# Tuning a nanobody against a Deinococcus CopC domain protein

The target is a CopC domain-containing protein from Deinococcus. Its modelled binding site spans strands, a neighbouring loop and a helix.

Target sequence: MKKILMLLTALTLSTATAHTAVSSITPSLNAVVAAPRAVQLKFSEPIKLRFSTFRVMAIPAGQSVEAAAKLALAEKADSGRLVSLPLSATITAAQLSIALKANLKSGQYVIAWKILSEDGHPVTGQSTFRIK

Starting nanobody: EVQLVESGGGLVQPGGSLTLSCAASGFTVRDYELAWYRQAPGKKRELVAFINDEGGTLYMDSVKGRFTISRDNAKNSVYLQMNSLRAEDTAVYYCAATPLDSSELSWGQGTLVTVSS

Folding the sequences together gives this model.
């Protein structure tokens, strides 16, 4: 079977109108890790952090990842239910490090965000990791 | 049911001022982020101003210093004060609301602003 001859120029129709706000995240999706000190996110374009929400929370027993993400987004930044610490101060960033509380217990955790995209539409997302 | 109703649009001369109002029903704006969008003829709808639940604001560059978004949670309303209006501000203006915990947008029907001498 010969290699497929692809004309990559025909695929440029997928322009910036359909891009992901979060381009990478650490810990990665479903990673099993020792308790991290922080979560890192990189964005596909610089974002305005003041109008975006980032939360990390333990997933309560019996809750889905999606339900836990919604709960985390509704929390105030300094809520005792969150393991993420409030962001210090910044306006626009291409990446973000979210500091976490010390001494995190083993279990499943959600990272949840709501980002105002460059065209002004909100975008939500979540990721999960496990602390062994 | 979620409804947003804009009012206050009209014809105004360049340099004039206009206040748009948006009344919400079927939900409490307190738990929402609120915005104004506009759509000029032949153009895509674009974000004009945004206000989060804590009062933080964002404006498109061309309206900074001229427009002010505000919210009144007790009256379940959001406002856009438009000053120093220009012909390029002519558009249908839409109120929008999004819950804190989702990316859903609810839209009003729009109100026309025409800036013309």
């Amino acid at each position: 079977m010969k290699k497929i001859l692809m004309l990559l120029t025909a695929l440029t129709l997928s322009t910036a109108t359909a891009h992901t706000a979060v381009s990478s995240i650490t810990p990665s999706l479903n990673a099993v890790v020792a308790a991290p000190r922080a979560v890192q996110l990189k964005f596909s374009e610089p974002i305005k952090l003041r109008f975006s929400t980032f939360r990390v929370m333990a997933i309560p027993a019996g809750q889905s990842v999606e339900a836990a993400a919604k709960l985390a987004l509704a929390e105030k930044a300094d809520s005792g239910r969150l393991v993420s610490l409030p962001l210090s101060a910044t306006i626009t960033a291409a990446q973000l490090s979210i500091a976490l509380k010390a001494n995190l217990k083993s279990g499943q955790y959600v990272i949840a965000w709501k980002i105002l995209s460059e065209d002004g539409h909100p975008v939500t997302g979540q990721s999960t990791f496990r602390i062994k | 049911e979620v409804q947003l109703v804009e009012s206050g649009g009209g014809l105004v001369q360049p340099g004039g001022s206009l206040t748009l109002s948006c009344a919400a029903s079927g939900f409490t704006v307190r738990d929402y982020e609120l915005a104004w969008y506009r759509q000029a003829p032949g153009k895509k709808r674009e974000l004009v101003a945004f206000i989060n639940d804590e009062g933080g604001t964002l404006y498109m560059d061309s309206v900074k210093g001229r427009f002010t978004i505000s919210r009144d949670n007790a009256k379940n309303s959001v406002y856009l004060q438009m000053n120093s209006l220009r012909a390029e501000d002519t558009a249908v203006y839409y109120c929008a609301a999004t819950p804190l915990d989702s990316s859903e947008l609810s839209w009003g029907q729009g109100t026309l602003v025409t800036v013309s001498s």

The strands present target Lys114, Leu116 and Gly120 through Thr124. The loop supplies target Lys48, Arg50 and Phe51, and the helix target Lys70, Leu73 and Ala74. Residues not labelled as the target's belong to the nanobody, and numbering is sequential along each chain, with no antibody scheme. All structures and outcomes are computed, and none has been confirmed experimentally. Each variant is built on and compared with the working design, the best so far.

## Asn52Val

The Asn52Val variant should, by prediction, bind about as well as the starting design, which is retained. In CDR2, Asn52 grazes target Arg50 and Phe51, while valine grazes only the latter. Such marginal contact probably leaves little to gain or lose.

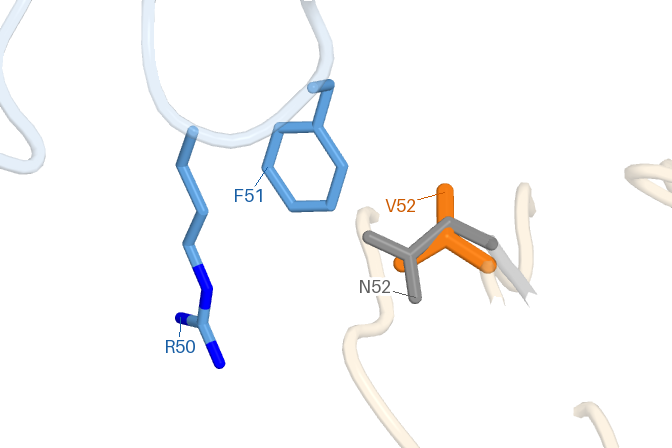
Asn52Val beside target Arg50 and Phe51, with the old side chain gray, the new one orange and target residues blue. Only one of the repeated predictions is pictured each time, with dashes for its possible hydrogen bonds; some don't hold up in repeat predictions, and the text doesn't count them.

## Glu33Ile and Pro99Gly

The variant with Glu33Ile and Pro99Gly loses much of its predicted affinity and is dropped. Glu33 in CDR1 forms a salt bridge with target Lys114, to which Pro99 in CDR3 makes a backbone hydrogen bond. The variant cannot be placed reliably on the target. Lost charge pairing, a floppier loop or both could be responsible.

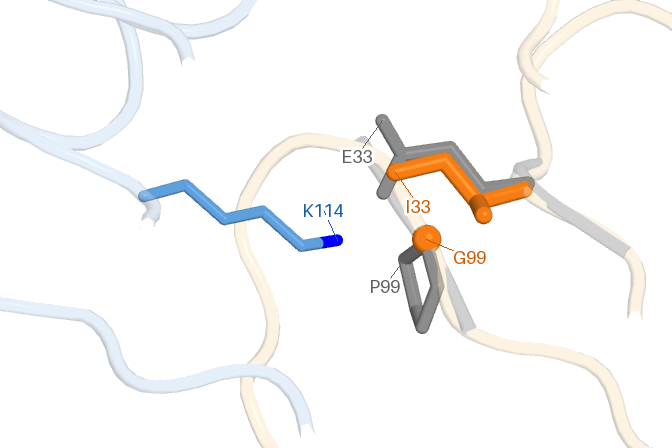
Glu33Ile and Pro99Gly laid onto the earlier design's pose, beside target Lys114.

## Ser102Asp and Ser103Ala

With Ser102Asp and Ser103Ala in CDR3, the binder is predicted to outbind the working design. Asp102 keeps the backbone hydrogen bond to target Lys114 and adds a salt bridge to target Lys70. Ala103 rests against target Pro122, Val123 and Thr124, as serine does. The new charge pair is a plausible explanation, although this variant does not separate the mutations. Both are carried forward.

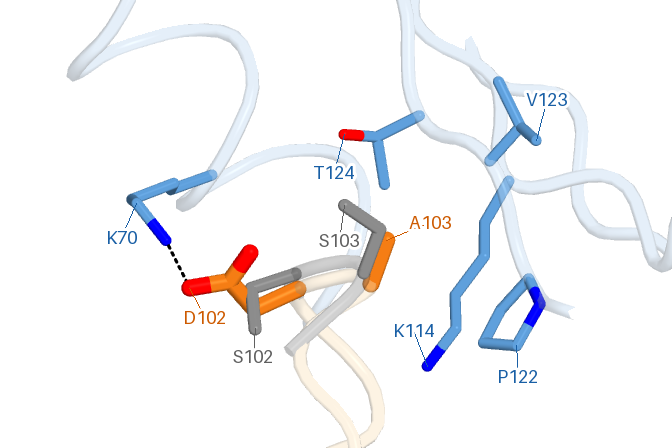
Ser102Asp and Ser103Ala with target Lys70, Lys114, Pro122, Val123 and Thr124.

## Gly56Ser

Here Gly56Ser raises predicted binding and joins the working design. This CDR2 position only brushes target Arg50 and Phe51 before and after, so the contacts do not explain the gain.

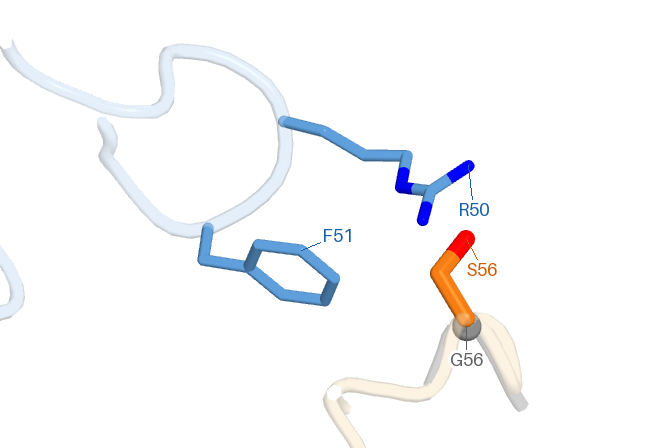
Gly56Ser near target Arg50 and Phe51.

## Phe50Val and Pro99Ser

Phe50Val with Pro99Ser is flagged for a large predicted affinity loss, and neither is kept. Phe50 in CDR2 lies against target Phe51 and Leu116, and the Pro99 backbone bonds to target Lys114. No dependable pose emerges for the variant. Valine may be too short to cover the hydrophobic patch, and serine may loosen CDR3.

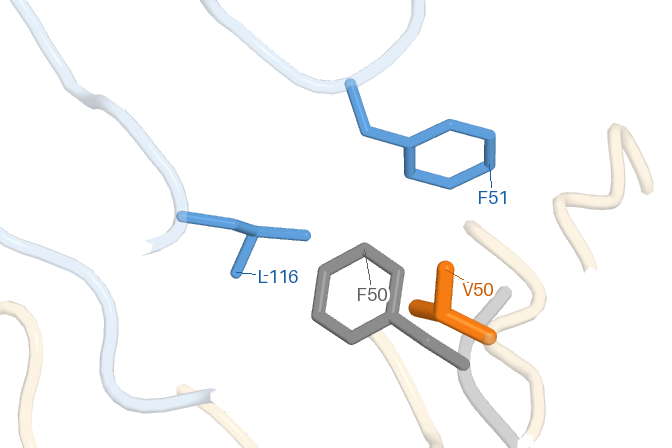
Phe50Val with target Phe51 and Leu116.

## Ala103Leu

Ala103Leu is expected to weaken the complex greatly, so alanine stays. Ala103 sits against target Pro122, Val123 and Thr124, whereas the leucine variant has no trustworthy placement. Since serine and alanine both fit, the likely problem is too much bulk against the strand.

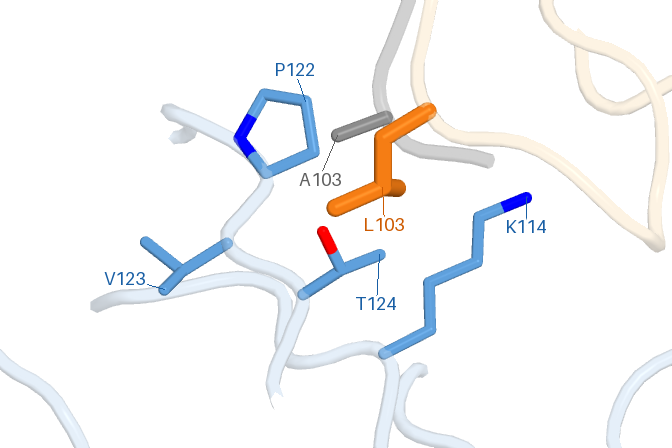
Ala103Leu with target Lys114, Pro122, Val123 and Thr124.

## Asp102Ile

The Asp102Ile variant is predicted to bind less tightly than the working design and is set aside. Isoleucine keeps the backbone bond to target Lys114 but cannot form the salt bridge with target Lys70, suggesting that the charge matters.

The pose also shifts. Glu33 loses its bridge to target Lys114, and framework Tyr37 trades its hydrogen bond to the target Gly120 backbone for simple packing. Framework Leu47 leaves target Gly120, meeting target Phe51 and making a backbone-to-backbone hydrogen bond with target Glu118.

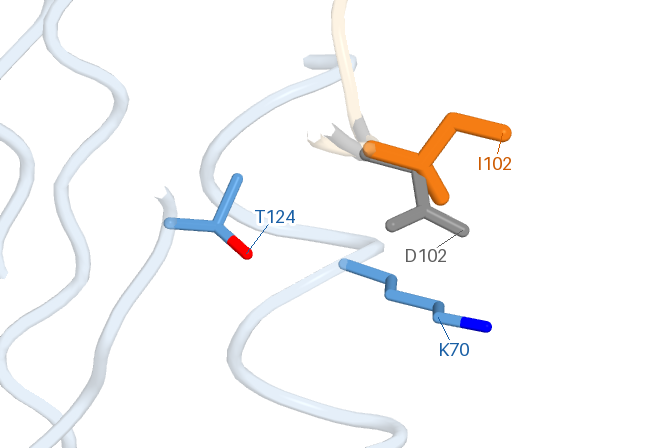
Asp102Ile with target Lys70 and Thr124.

## Thr57Ala and Asp101Glu

The variant with Thr57Ala and Asp101Glu roughly keeps its predicted affinity, and the working design stands. In CDR2, Thr57 skims target Arg50 and Phe51, and alanine skims only the latter. In CDR3, either acid at position 101 leans on target Lys70, so the extra methylene seems to matter little.

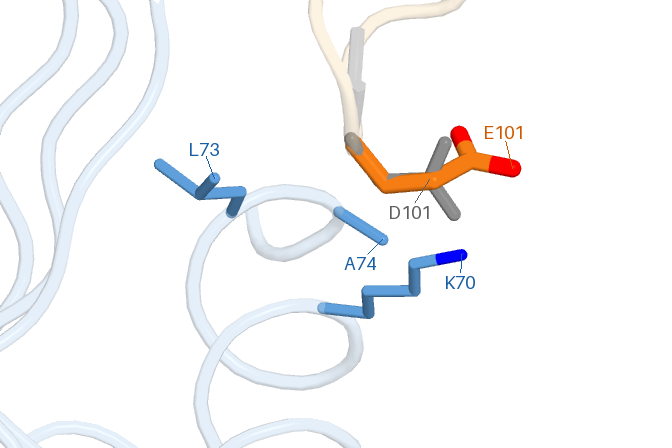
Asp101Glu with target Lys70, Leu73 and Ala74.

## Glu54Ala and Ser56Asp

With Glu54Ala and Ser56Asp in CDR2, the modelled binder appears to outbind the working design. Position 54 has no consistent target contact in either form. Asp56 settles against target Arg50 and Phe51, which serine only brushes. Closer packing and a negative charge near the arginine may help, though a contribution from Glu54Ala cannot be excluded. Both are carried forward.

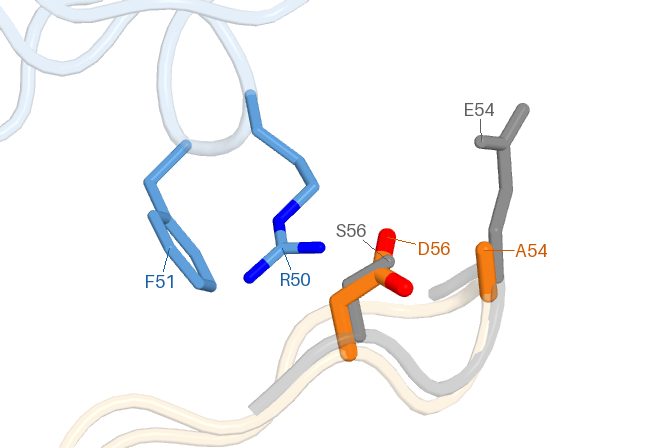
Glu54Ala and Ser56Asp with target Arg50 and Phe51.

## Thr98Asp and Asp102Thr

Here Thr98Asp and Asp102Thr sharply lower predicted binding and are discarded. Thr98 in CDR3 hydrogen-bonds to target Lys114 and touches target Pro122, while aspartate makes only a salt bridge to that lysine. Thr102 keeps its backbone bond, but positions 101 and 102 both lose salt bridges to target Lys70. The new charge pair apparently cannot repay these losses.

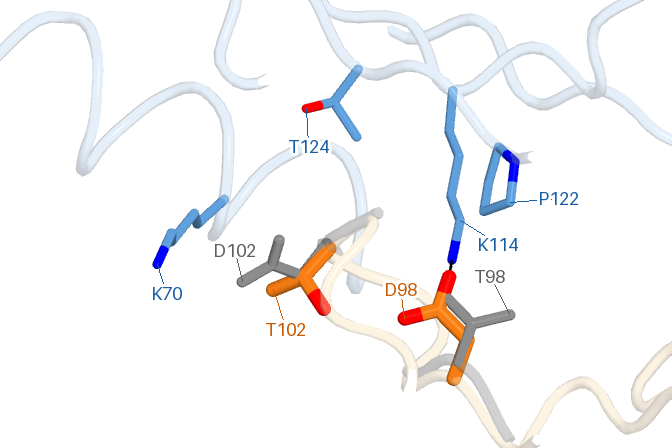
Thr98Asp and Asp102Thr with target Lys70, Lys114, Pro122 and Thr124.

## Leu100Met

Leu100Met registers as about neutral for predicted affinity and is not adopted. Leu100 in CDR3 makes glancing contact with target Leu73 and Lys114. Methionine adds an equally light touch on target Thr53, while Asn52 comes to rest on target Phe51. This peripheral position seems to accept either hydrophobic side chain.

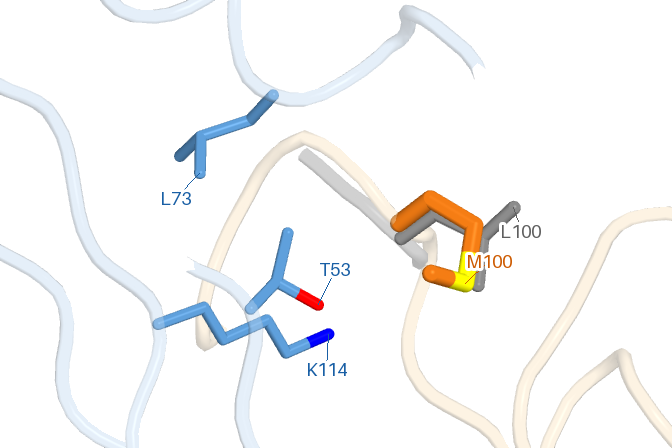
Leu100Met with target Thr53, Leu73 and Lys114.

## Leu100Ala and Leu105Phe

Leu100Ala with Leu105Phe is expected to weaken the complex severely, so both leucines stay. Alanine preserves the faint contacts of position 100. Leu105 in CDR3 nestles against target His121 and Pro122, but phenylalanine holds only the proline. Thr98 also loses contact with target Pro122, and Asp101 its bridge to target Lys70. The ring may displace CDR3, although its effect is not isolated.

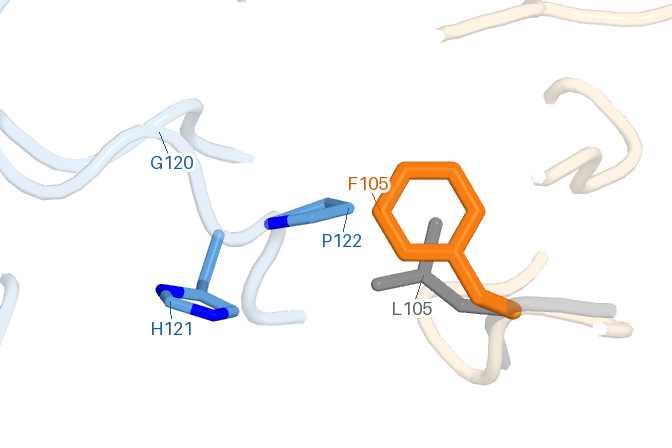
Leu105Phe with target Gly120, His121 and Pro122.

## Asp101Leu

The Asp101Leu variant is predicted to bind far less tightly than the working design and is dropped. Aspartate lies against target Lys70 and forms a salt bridge with it, whereas leucine meets target Leu73 and Ala74. Meanwhile, Asp56 gains a salt bridge to target Arg50, and Asn52 loses its hydrogen bond to that residue's backbone. Hydrophobic contact with the helix seems a poor substitute for pairing with its lysine.

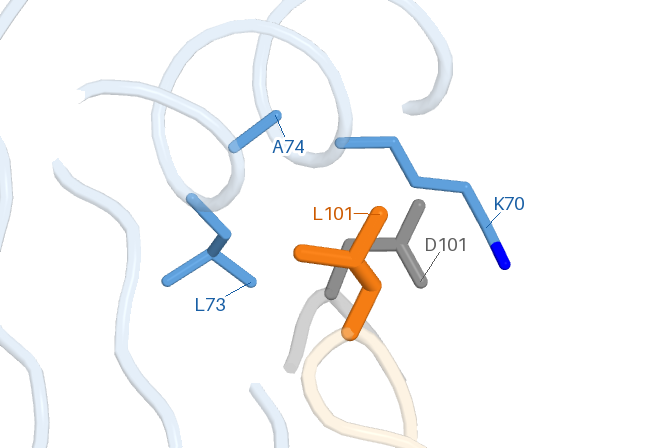
Asp101Leu with target Lys70, Leu73 and Ala74.

## Leu100His and Leu105Tyr

The variant with Leu100His and Leu105Tyr loses a great deal of predicted affinity and is not kept. His100 replaces light contacts with a hydrogen bond to target Thr53 and a backbone bond to target Lys114. Tyr105 bonds to the target Gly120 backbone and retains target Pro122, but leaves target His121. Asn52 gains packing against target Phe51, while Thr98 loses both its contacts. As with Phe105, an aromatic ring may unsettle the loop, though His100 could share responsibility.

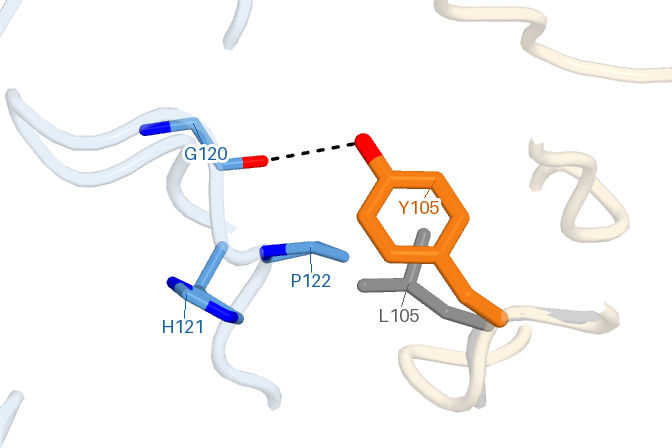
Leu105Tyr with target Gly120, His121 and Pro122.

## Leu58Ile and Asp102Gly

With Leu58Ile and Asp102Gly in place, predicted binding falls far below that of the working design, which stands. Either isomer at CDR2 position 58 contacts target Lys48 and Phe51. Gly102 retains the backbone bond to target Lys114 but loses the bridge to target Lys70. Lost charge and added flexibility are plausible causes, though Leu58Ile may contribute.

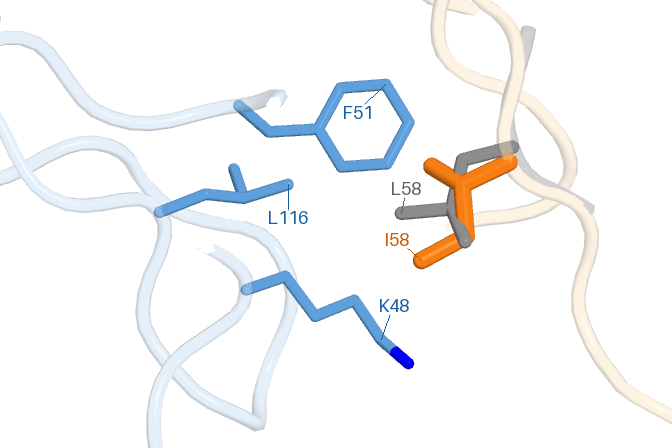
Leu58Ile with target Lys48, Phe51 and Leu116.

## What this target wants

The best design carries Glu54Ala, Gly56Asp (by way of serine), Ser102Asp and Ser103Ala. It has a confidently modelled interface and is predicted to bind far better than the start.

Final nanobody: EVQLVESGGGLVQPGGSLTLSCAASGFTVRDYELAWYRQAPGKKRELVAFINDAGDTLYMDSVKGRFTISRDNAKNSVYLQMNSLRAEDTAVYYCAATPLDDAELSWGQGTLVTVSS

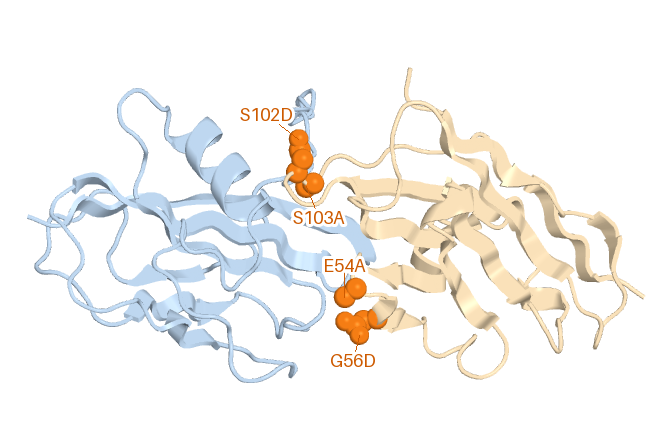
The final complex, with the target pale blue, the binder pale orange and side chains that differ from the start as orange spheres.

The predictions favor acids facing the target's lysines: Asp101 and Asp102 at target Lys70, and Glu33 at target Lys114, supported by Thr98 and the CDR3 backbone. Along the strand, they favor a small residue at 103 and leucine at 105, with Tyr37 and Leu47 holding target Gly120. Around target Arg50 and Phe51, the preferred design combines hydrophobic Phe50 and Leu58 with polar Asn52 and Asp56.

The predictions argue against bulk at 103 and hydrophobic replacements for the acids at 101 and 102. Aromatics at 105 and replacements of Glu33, Phe50, Thr98 or Pro99 also look risky, although that evidence comes only from paired mutations.